# Design review: a minibinder against the dynein light chain of *Didymodactylos carnosus*

Target, dynein light chain: MSSIKSTSSSHVKASEMNSRMEQDAVEVAREALSRASSEREAAEHIKRHFDQKHRPNNWSCIVGRNFGSYVSYAQDHFINFSVGPTDVLLFRNS
Starting minibinder, the first parent sequence: SDFKDLLVVVLLNPERDKNGRIKKVRIRILDAKTGKILKEVDLEGSFSDKELEKILKELIKNKKRKFRFTPGGDSPEPPYLAN

Modelled complex:
């Protein structure tokens, strides 16, 4: 008996974030998107994770597909990446 | 806190021509803390990504912080902001 588990590839599009935090972002997003029933649920999970693990708790996360944005963020606290067809923008507001 | 400094702007329902120029787009300005919509602006015309960024910069008029523009592509549904 076998089970087939499909995994989505990830791709960092732009990062102003240290490598440890970047790895955490991609890993939590992969987990959140694989478990979530909606992009809303995934975005909330990613944001909550970062608020808890990477203080101060002033993070924002945008999840969608091919969306445009115009945001400001604290220095070295910005990443834009994809997991399969889904785009994730994660940044600290201040 | 002054919410002018904590803004998130998303670009909704962009319509692009064959050359990638924006013909129509809705600009939604959100309060980064509450997620509330502060303003929406509908643009129609023919704009390059660079021209659109200039319009966004003028619309926000926030010289205290640098903003990063991600032009996006076809996005038939709004993205979700968790804040």
């Amino acid at each position: 008996m076998s089970s087939i588990k499909s995994t989505s590839s990830s791709h960092v599009k732009a990062s102003e974030m240290n490598s440890r935090m970047e790895q955490d972002a991609v890993e939590v997003a992969r987990e959140a998107l694989s478990r979530a029933s909606s992009e809303r649920e995934a975005a909330e999970h990613i944001k909550r994770h970062f608020d808890q693990k990477h203080r101060p708790n002033n993070w924002s996360c945008i999840v969608g597909r091919n969306f445009g944005s115009y945001v400001s963020y604290a220095q070295d606290h910005f990443i834009n990446f994809s997991v399969g067809p889904t785009d994730v923008l994660l940044f600290r507001n201040s | 806190s002054d919410f002018k400094d904590l803004l998130v702007v998303v670009l909704l329902n962009p319509e692009r021509d064959k050359n990638g120029r924006i013909k129509k787009v809705r600009i939604r300005i959100l309060d980064a803390k509450t997620g509330k919509i502060l303003k929406e602006v509908d643009l129609e015309g023919s704009f390059s990504d660079k021209e659109l960024e200039k319009i966004l910069k003028e619309l926000i008029k926030n010289k205290k912080r640098k903003f990063r523009f991600t032009p996006g592509g076809d996005s038939p549904e709004p993205p979700y902001l968790a804040n």

## The site

Dynein light chains are small proteins that bind many different partners. Every structure and every outcome below was computed by a model; nothing was measured.

The target offered exposed strand edges and, beside them, a helix. The binder's strand 1 paired backbone to backbone with the target's Gly68 and Tyr70, its strand 4 with Ser69 and Val71, and its strand 5 with Cys61 and Val63. Tyr70 was the target's central greasy feature, covered by binder residues from several segments. Glu16 gave the site a negative charge, and the helix carrying Glu39, Arg40, Ala43, Glu44 and Lys47 lay against the end of the binder. All substitutions below are in the binder.

## Around the target's Tyr70

The first variant carried F67I. Phe67, in the loop before strand 4, packed on the target's Tyr70, Val71 and Ser72. The comment attached to F67I was that it seemed, by prediction, to hurt binding badly, and the parent sequence stood. Ile67 kept the same neighbours, so the contacts do not explain the drop; the loss of an aromatic ring beside Tyr70 may.

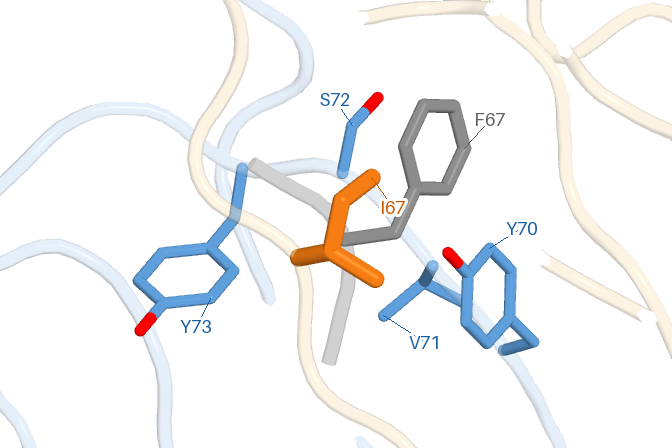
F67I in close-up, with the old side chain in gray, the new one in orange and the target's Tyr70, Val71, Ser72 and Tyr73 in blue. In every panel, a dashed line is a polar contact in that particular model; the text follows the consensus of the predictions, so the two can differ.

The next variant was R68M/F69A/Y80L. Arg68, in strand 4, formed a salt bridge with the target's Glu16, hydrogen-bonded to Tyr73 and packed on Tyr73 and Phe78. Phe69 packed on Tyr70, while Tyr80, in strand 5, packed on Arg40 and Glu44 and hydrogen-bonded to Glu44. With all three substitutions applied, contact with the target was predicted to weaken greatly, and the parent was kept. The model could not place this variant reliably, so there were no new contacts to read. Methionine cannot replace arginine's charge opposite Glu16, which may be part of the cause.

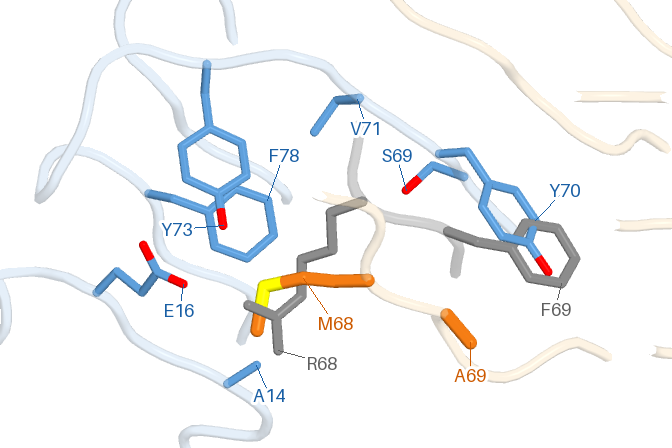
R68M and F69A beside the target's Glu16, Tyr70, Val71, Tyr73 and Phe78.

## From the Asn66 loop to strand 4

G73A came next, alone. Gly73 sat in a loop and paired through its backbone with the target's Asn66. Predicted affinity following G73A turned out lower, and the substitution was dropped. Ala73 kept the backbone pairing and also packed on Asn66. The contacts therefore show no loss; the added methyl group may simply have been crowded there.

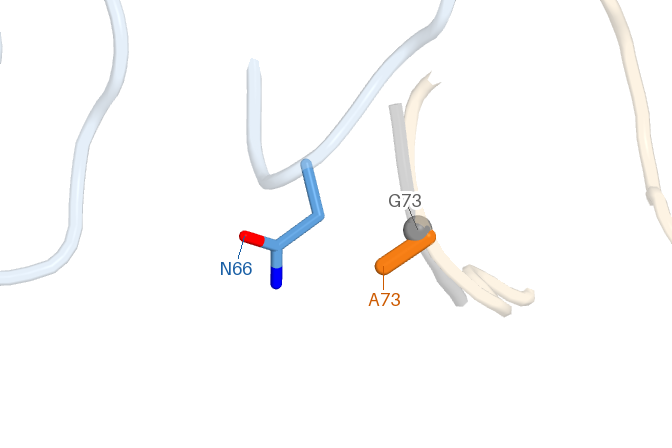
G73A next to the target's Asn66.

L11A/F69H/N83D followed. Leu11, in strand 1, packed on the target's Gly68 and paired with its backbone; Phe69 packed on Tyr70; Asn83, near the binder's end, only grazed Lys47, Trp59 and Ser60. Computed against the parent sequence, the variant was strongly negative for binding, so the parent remained. Ala11 made only slight contact with Gly68, His69 packed on Tyr70 and hydrogen-bonded to it, and Asp83 still only grazed its neighbours. Lys66 gained backbone pairing with Tyr73, but Ile60 and Phe67 lost their packing on Tyr70. Thinner greasy cover over Tyr70 is a plausible reason, though the substitutions cannot be separated.

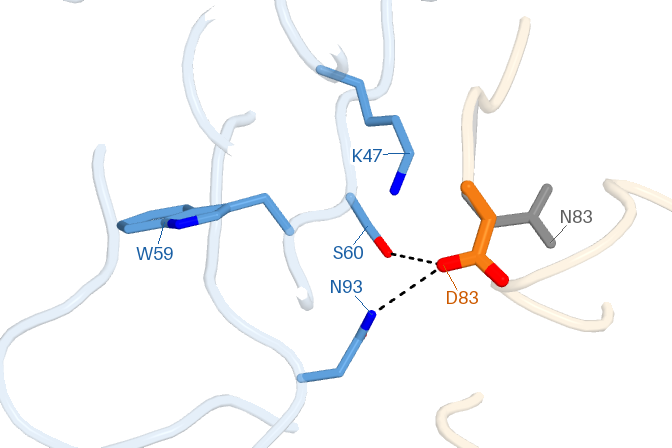
N83D near the target's Lys47, Trp59, Ser60 and Asn93.

The variant E53P/F67L/R68K touched the same area. Glu53, in the helix, made marginal contact with Tyr70, while Phe67 and Arg68 held the places already described. Together these substitutions were predicted to lower binding by a wide margin, and none was carried forward. Again the model gave no dependable pose, so the contacts cannot explain the result. Proline is a poor fit within a helix and may have contributed, even though Leu67 stayed greasy and Lys68 stayed positive.

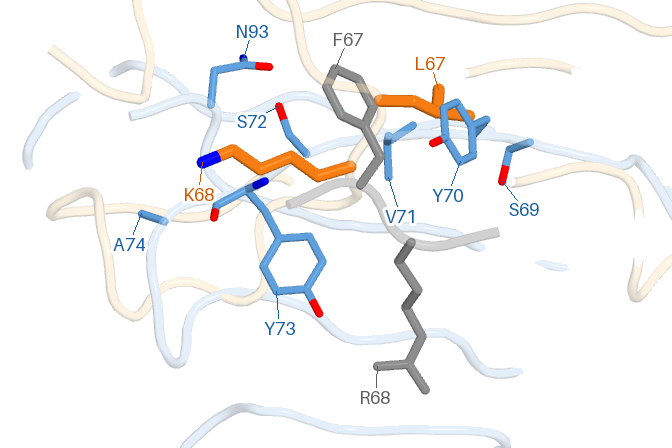
F67L and R68K, laid onto the earlier design's pose, by the target's Tyr70, Val71, Ser72 and Tyr73.

D5L/V9A/I60V was tried next. Asp5 lightly touched the target's Ser72; Val9, in strand 1, packed on Tyr70 and paired with its backbone; Ile60, in the helix, also packed on Tyr70. Against the target, the combination made for a worse binder by prediction, and the parent stood. Leu5 had no lasting contact, Ala9 kept its pairing but lost its packing, and Val60 still packed. Leu11 gained packing on Ser69, and Lys66 a backbone hydrogen bond to Ser72. The smaller alanine probably covered Tyr70 less well, but it was not tested alone.

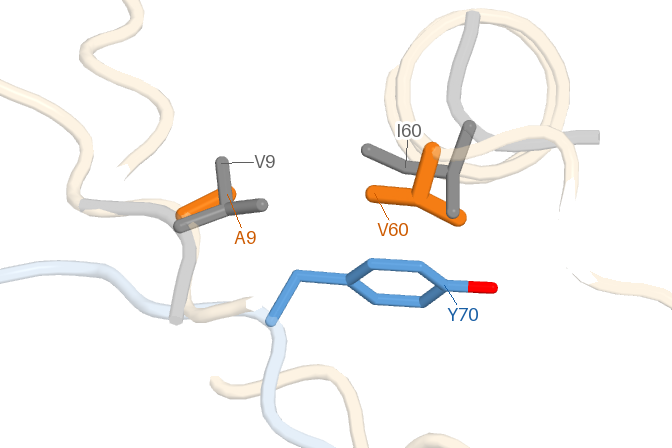
V9A and I60V around the target's Tyr70.

F67D returned to the loop position where Phe67 packed on Tyr70, Val71 and Ser72. The comment on this one was that it seemed to hurt binding, again by prediction, and Phe67 was retained. Asp67 packed on and hydrogen-bonded to Tyr70 but left Val71 and Ser72. Lys66 gained a salt bridge with Glu16 and backbone pairing with Tyr73, while Arg68 lost its hydrogen bond to Tyr73. A small charged group is probably a poor substitute for a greasy ring here.

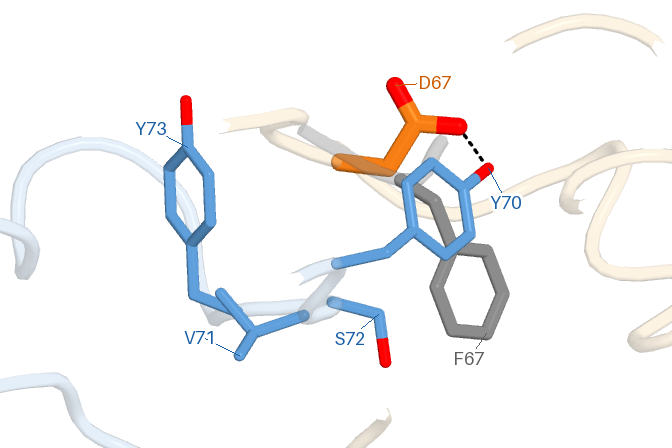
F67D facing the target's Tyr70, Val71, Ser72 and Tyr73.

## The Ile62 edge and the Glu16 corner

L81H moved to strand 5, where Leu81 packed on the target's Ile62. With L81H applied, contact with the target was predicted to weaken, and leucine stayed. His81 still packed on Ile62 and added a hydrogen bond to Ser60. That new bond evidently did not compensate in the model, perhaps because histidine is more polar than this greasy spot favors.

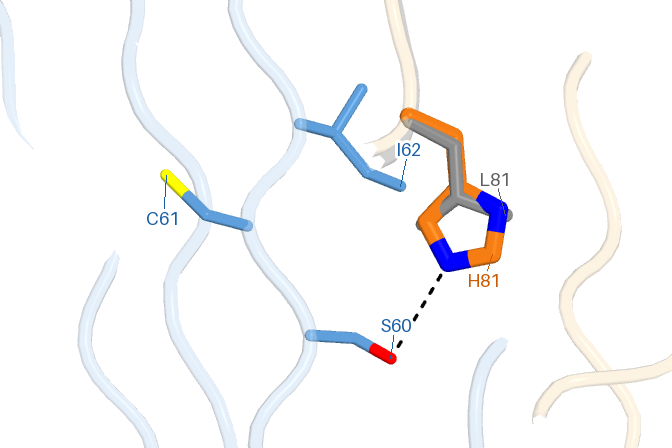
L81H against the target's Ser60, Cys61 and Ile62.

R68W/F69T/Y80L altered the charged corner again, replacing Arg68 at Glu16, Phe69 on Tyr70 and Tyr80 beside the target's helix. Predicted affinity turned out far lower, so the parent was unchanged. No trustworthy pose came with it, and the contacts offer no explanation. Tryptophan is large and aromatic but lacks arginine's positive charge, a possible factor among the three changes.

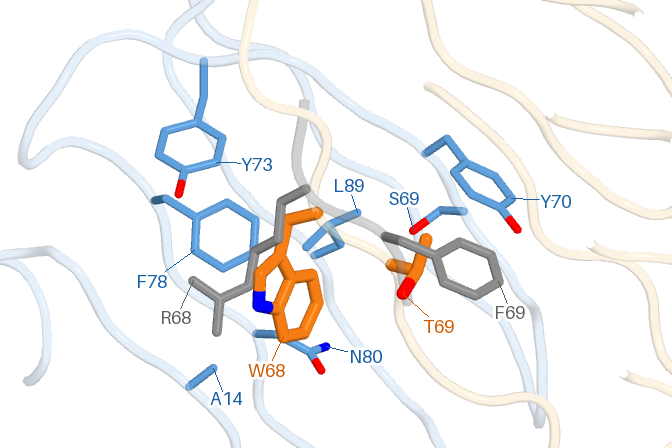
R68W and F69T among the target's Ala14, Tyr70, Tyr73 and Phe78.

F67E placed a longer acid where Phe67 had packed on Tyr70, Val71 and Ser72. Computed against the parent, it was heavily negative for binding and was not kept. Glu67 hydrogen-bonded to Tyr70 and packed on Tyr70 and Ser72, but lost Val71. Leu6 gained packing on Ser94 and Lys66 paired with the backbone of Tyr73, while Arg68 lost its hydrogen bond to Tyr73. As with aspartate, the likely cost was a charge in place of a greasy ring; why glutamate fared worse is not clear from the contacts.

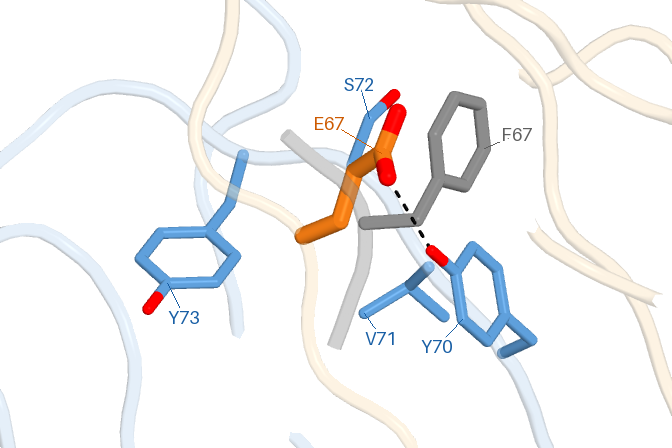
F67E facing the target's Tyr70, Val71, Ser72 and Tyr73.

L81Y put a larger aromatic ring where Leu81 packed on Ile62. This substitution was predicted to keep binding about steady, and leucine was retained. Tyr81 packed on Ser60 and Ile62 and hydrogen-bonded to Ser60, while neighbouring Ala82 lost its packing on Lys47. Those changes may have roughly cancelled.

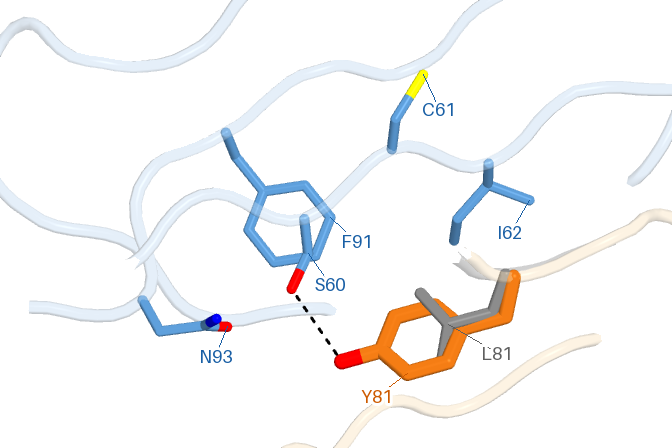
L81Y beside the target's Ser60, Cys61 and Ile62.

## Strand 1 and the Ile62 edge

P14M changed a strand 1 residue that had no lasting contact with the target. Against the target, it made for a better binder by prediction, and Met14 entered the parent sequence. Met14 made no steady contact either, so the interface does not explain the gain. Proline restricts the backbone, and removing it may have helped the binder hold its shape.

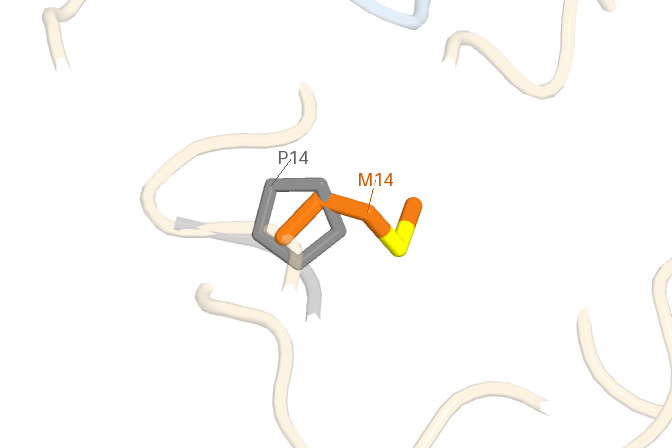
P14M, with no target residue close enough to be drawn.

L6E/L12S/L81F was built on that new parent. Leu6, in the loop before strand 1, packed on the target's Asn93; Leu12 had no steady contact; Leu81 packed on Ile62. The comment attached to this variant was that it seemed to help binding, as predicted, and all three substitutions were carried forward. Glu6 only brushed Asn58, Asn93 and Ser94, and Ser12 remained without contact. Phe81 packed on both Ser60 and Ile62, and Lys66 gained a backbone hydrogen bond to Ser72. Phe81's broader greasy surface may have helped, but the three were never separated.

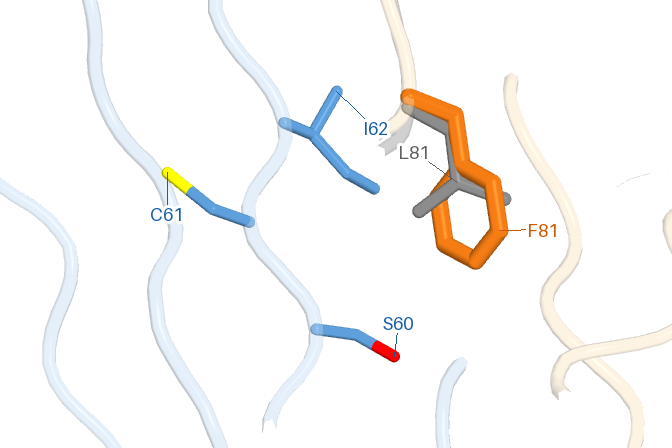
L81F over the target's Ser60, Cys61 and Ile62.

## Both ends of the interface

R68F/F81K/A82E acted on two strands of the updated parent. Arg68 still bridged to Glu16, Phe81 packed on Ser60 and Ile62, and Ala82 packed on Ala43, Glu44 and Lys47 while pairing with the backbone of Cys61. With these substitutions, contact was predicted to weaken severely, and the parent stayed. Phe68 kept its backbone pairing with Val71 and its packing on Tyr73, but lost the salt bridge. Lys81 and Glu82 held no steady contact, and Asp74 lost a backbone hydrogen bond to Asn66. Lost charge pairing and lost greasy cover both fit the result, with no way to apportion blame.

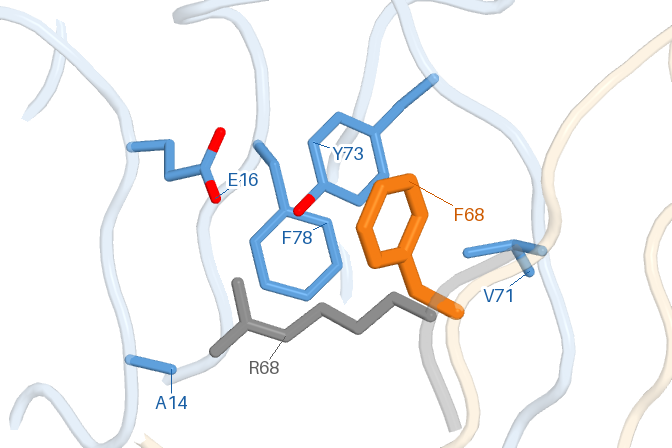
R68F near the target's Glu16, Val71, Tyr73 and Phe78.

F81V tested a smaller greasy residue where Phe81 packed on Ser60 and Ile62. Predicted affinity turned out about unchanged, and Phe81 was kept. Val81 packed only on Ile62, but Val10 joined it there and Asn83 hydrogen-bonded to Ser60. These gains may have offset the smaller side chain.

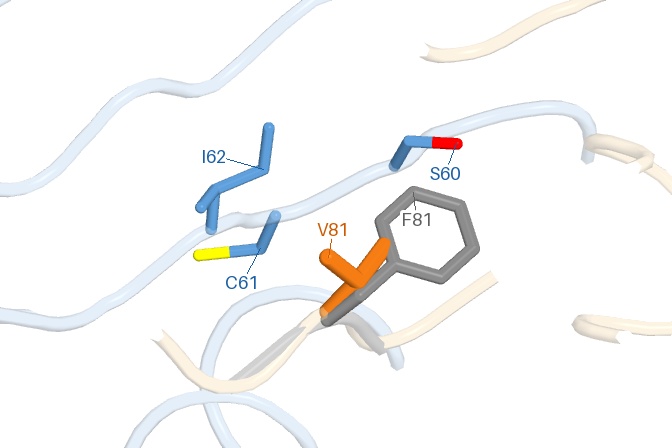
F81V by the target's Ser60, Cys61 and Ile62.

V8P/E53S/Y80W combined three separate places. Val8, in strand 1, packed on Val71 and Phe91; Glu53 barely reached Tyr70; Tyr80 now packed on Glu39 and Arg40 and paired with the backbone of Val63. Computed against the parent, the variant was roughly flat for binding, and it was not adopted. Pro8 kept Phe91 but lost Val71, Ser53 had no steady contact, and Trp80 kept tyrosine's contacts. Glu6 gained a side-chain hydrogen bond to the backbone of Ser94. Trp80 preserved the aromatic character, which may be why little changed.

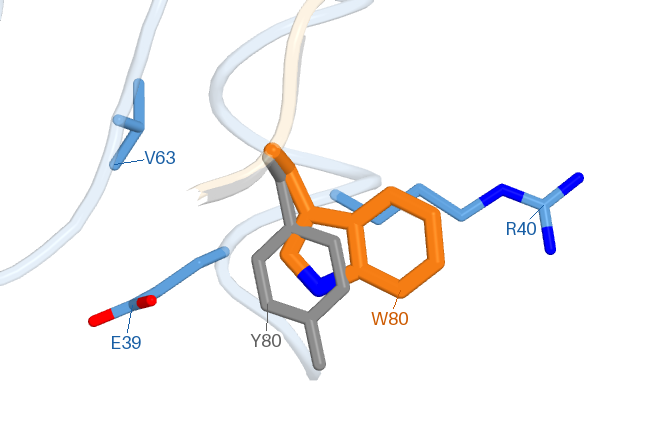
Y80W alongside the target's Glu39, Arg40 and Val63.

## What this target wants from a binder

The best design overall was the starting sequence with L6E/L12S/P14M/L81F, predicted to bind better than the start: SDFKDELVVVLSNMERDKNGRIKKVRIRILDAKTGKILKEVDLEGSFSDKELEKILKELIKNKKRKFRFTPGGDSPEPPYFAN

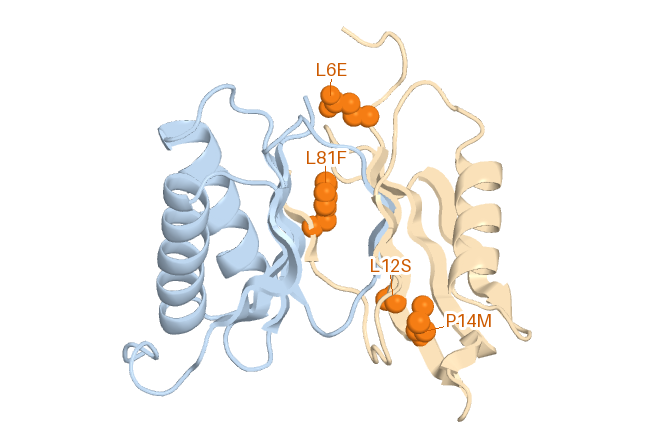
The whole final complex, with the target in pale blue, the binder in pale orange and the changed side chains as orange spheres.

The predictions favor an aromatic residue at position 67, against the target's Tyr70. Isoleucine, aspartate and glutamate each did worse there alone, and leucine did so in company. Keeping the same neighbours, or gaining a hydrogen bond, was not enough.

Arginine looks best at 68, where it meets Glu16 and Tyr73. Methionine, lysine, tryptophan and phenylalanine all appeared in much weaker variants, but always with other changes. Phenylalanine at 69 and valine at 9 also seem worth keeping as cover for Tyr70, with the same doubt. Glycine at 73 has firmer support, since alanine was tested alone.

Position 81 wants a greasy side chain against Ile62. Leucine, tyrosine, phenylalanine and valine all appear workable, histidine less so, and lysine is doubtful. Position 80 seems to accept tyrosine or tryptophan beside the target's helix, while leucine appeared only in failed combinations. A small residue at 82 is the cautious choice near Glu44.

Away from the main contacts, methionine at 14 was favored over proline on its own. Glutamate at 6 and serine at 12 came with a gain whose source remains unresolved. Above all, the predictions advise against trading greasy cover over Tyr70 or Ile62 for polar groups, or giving up the positive charge opposite Glu16.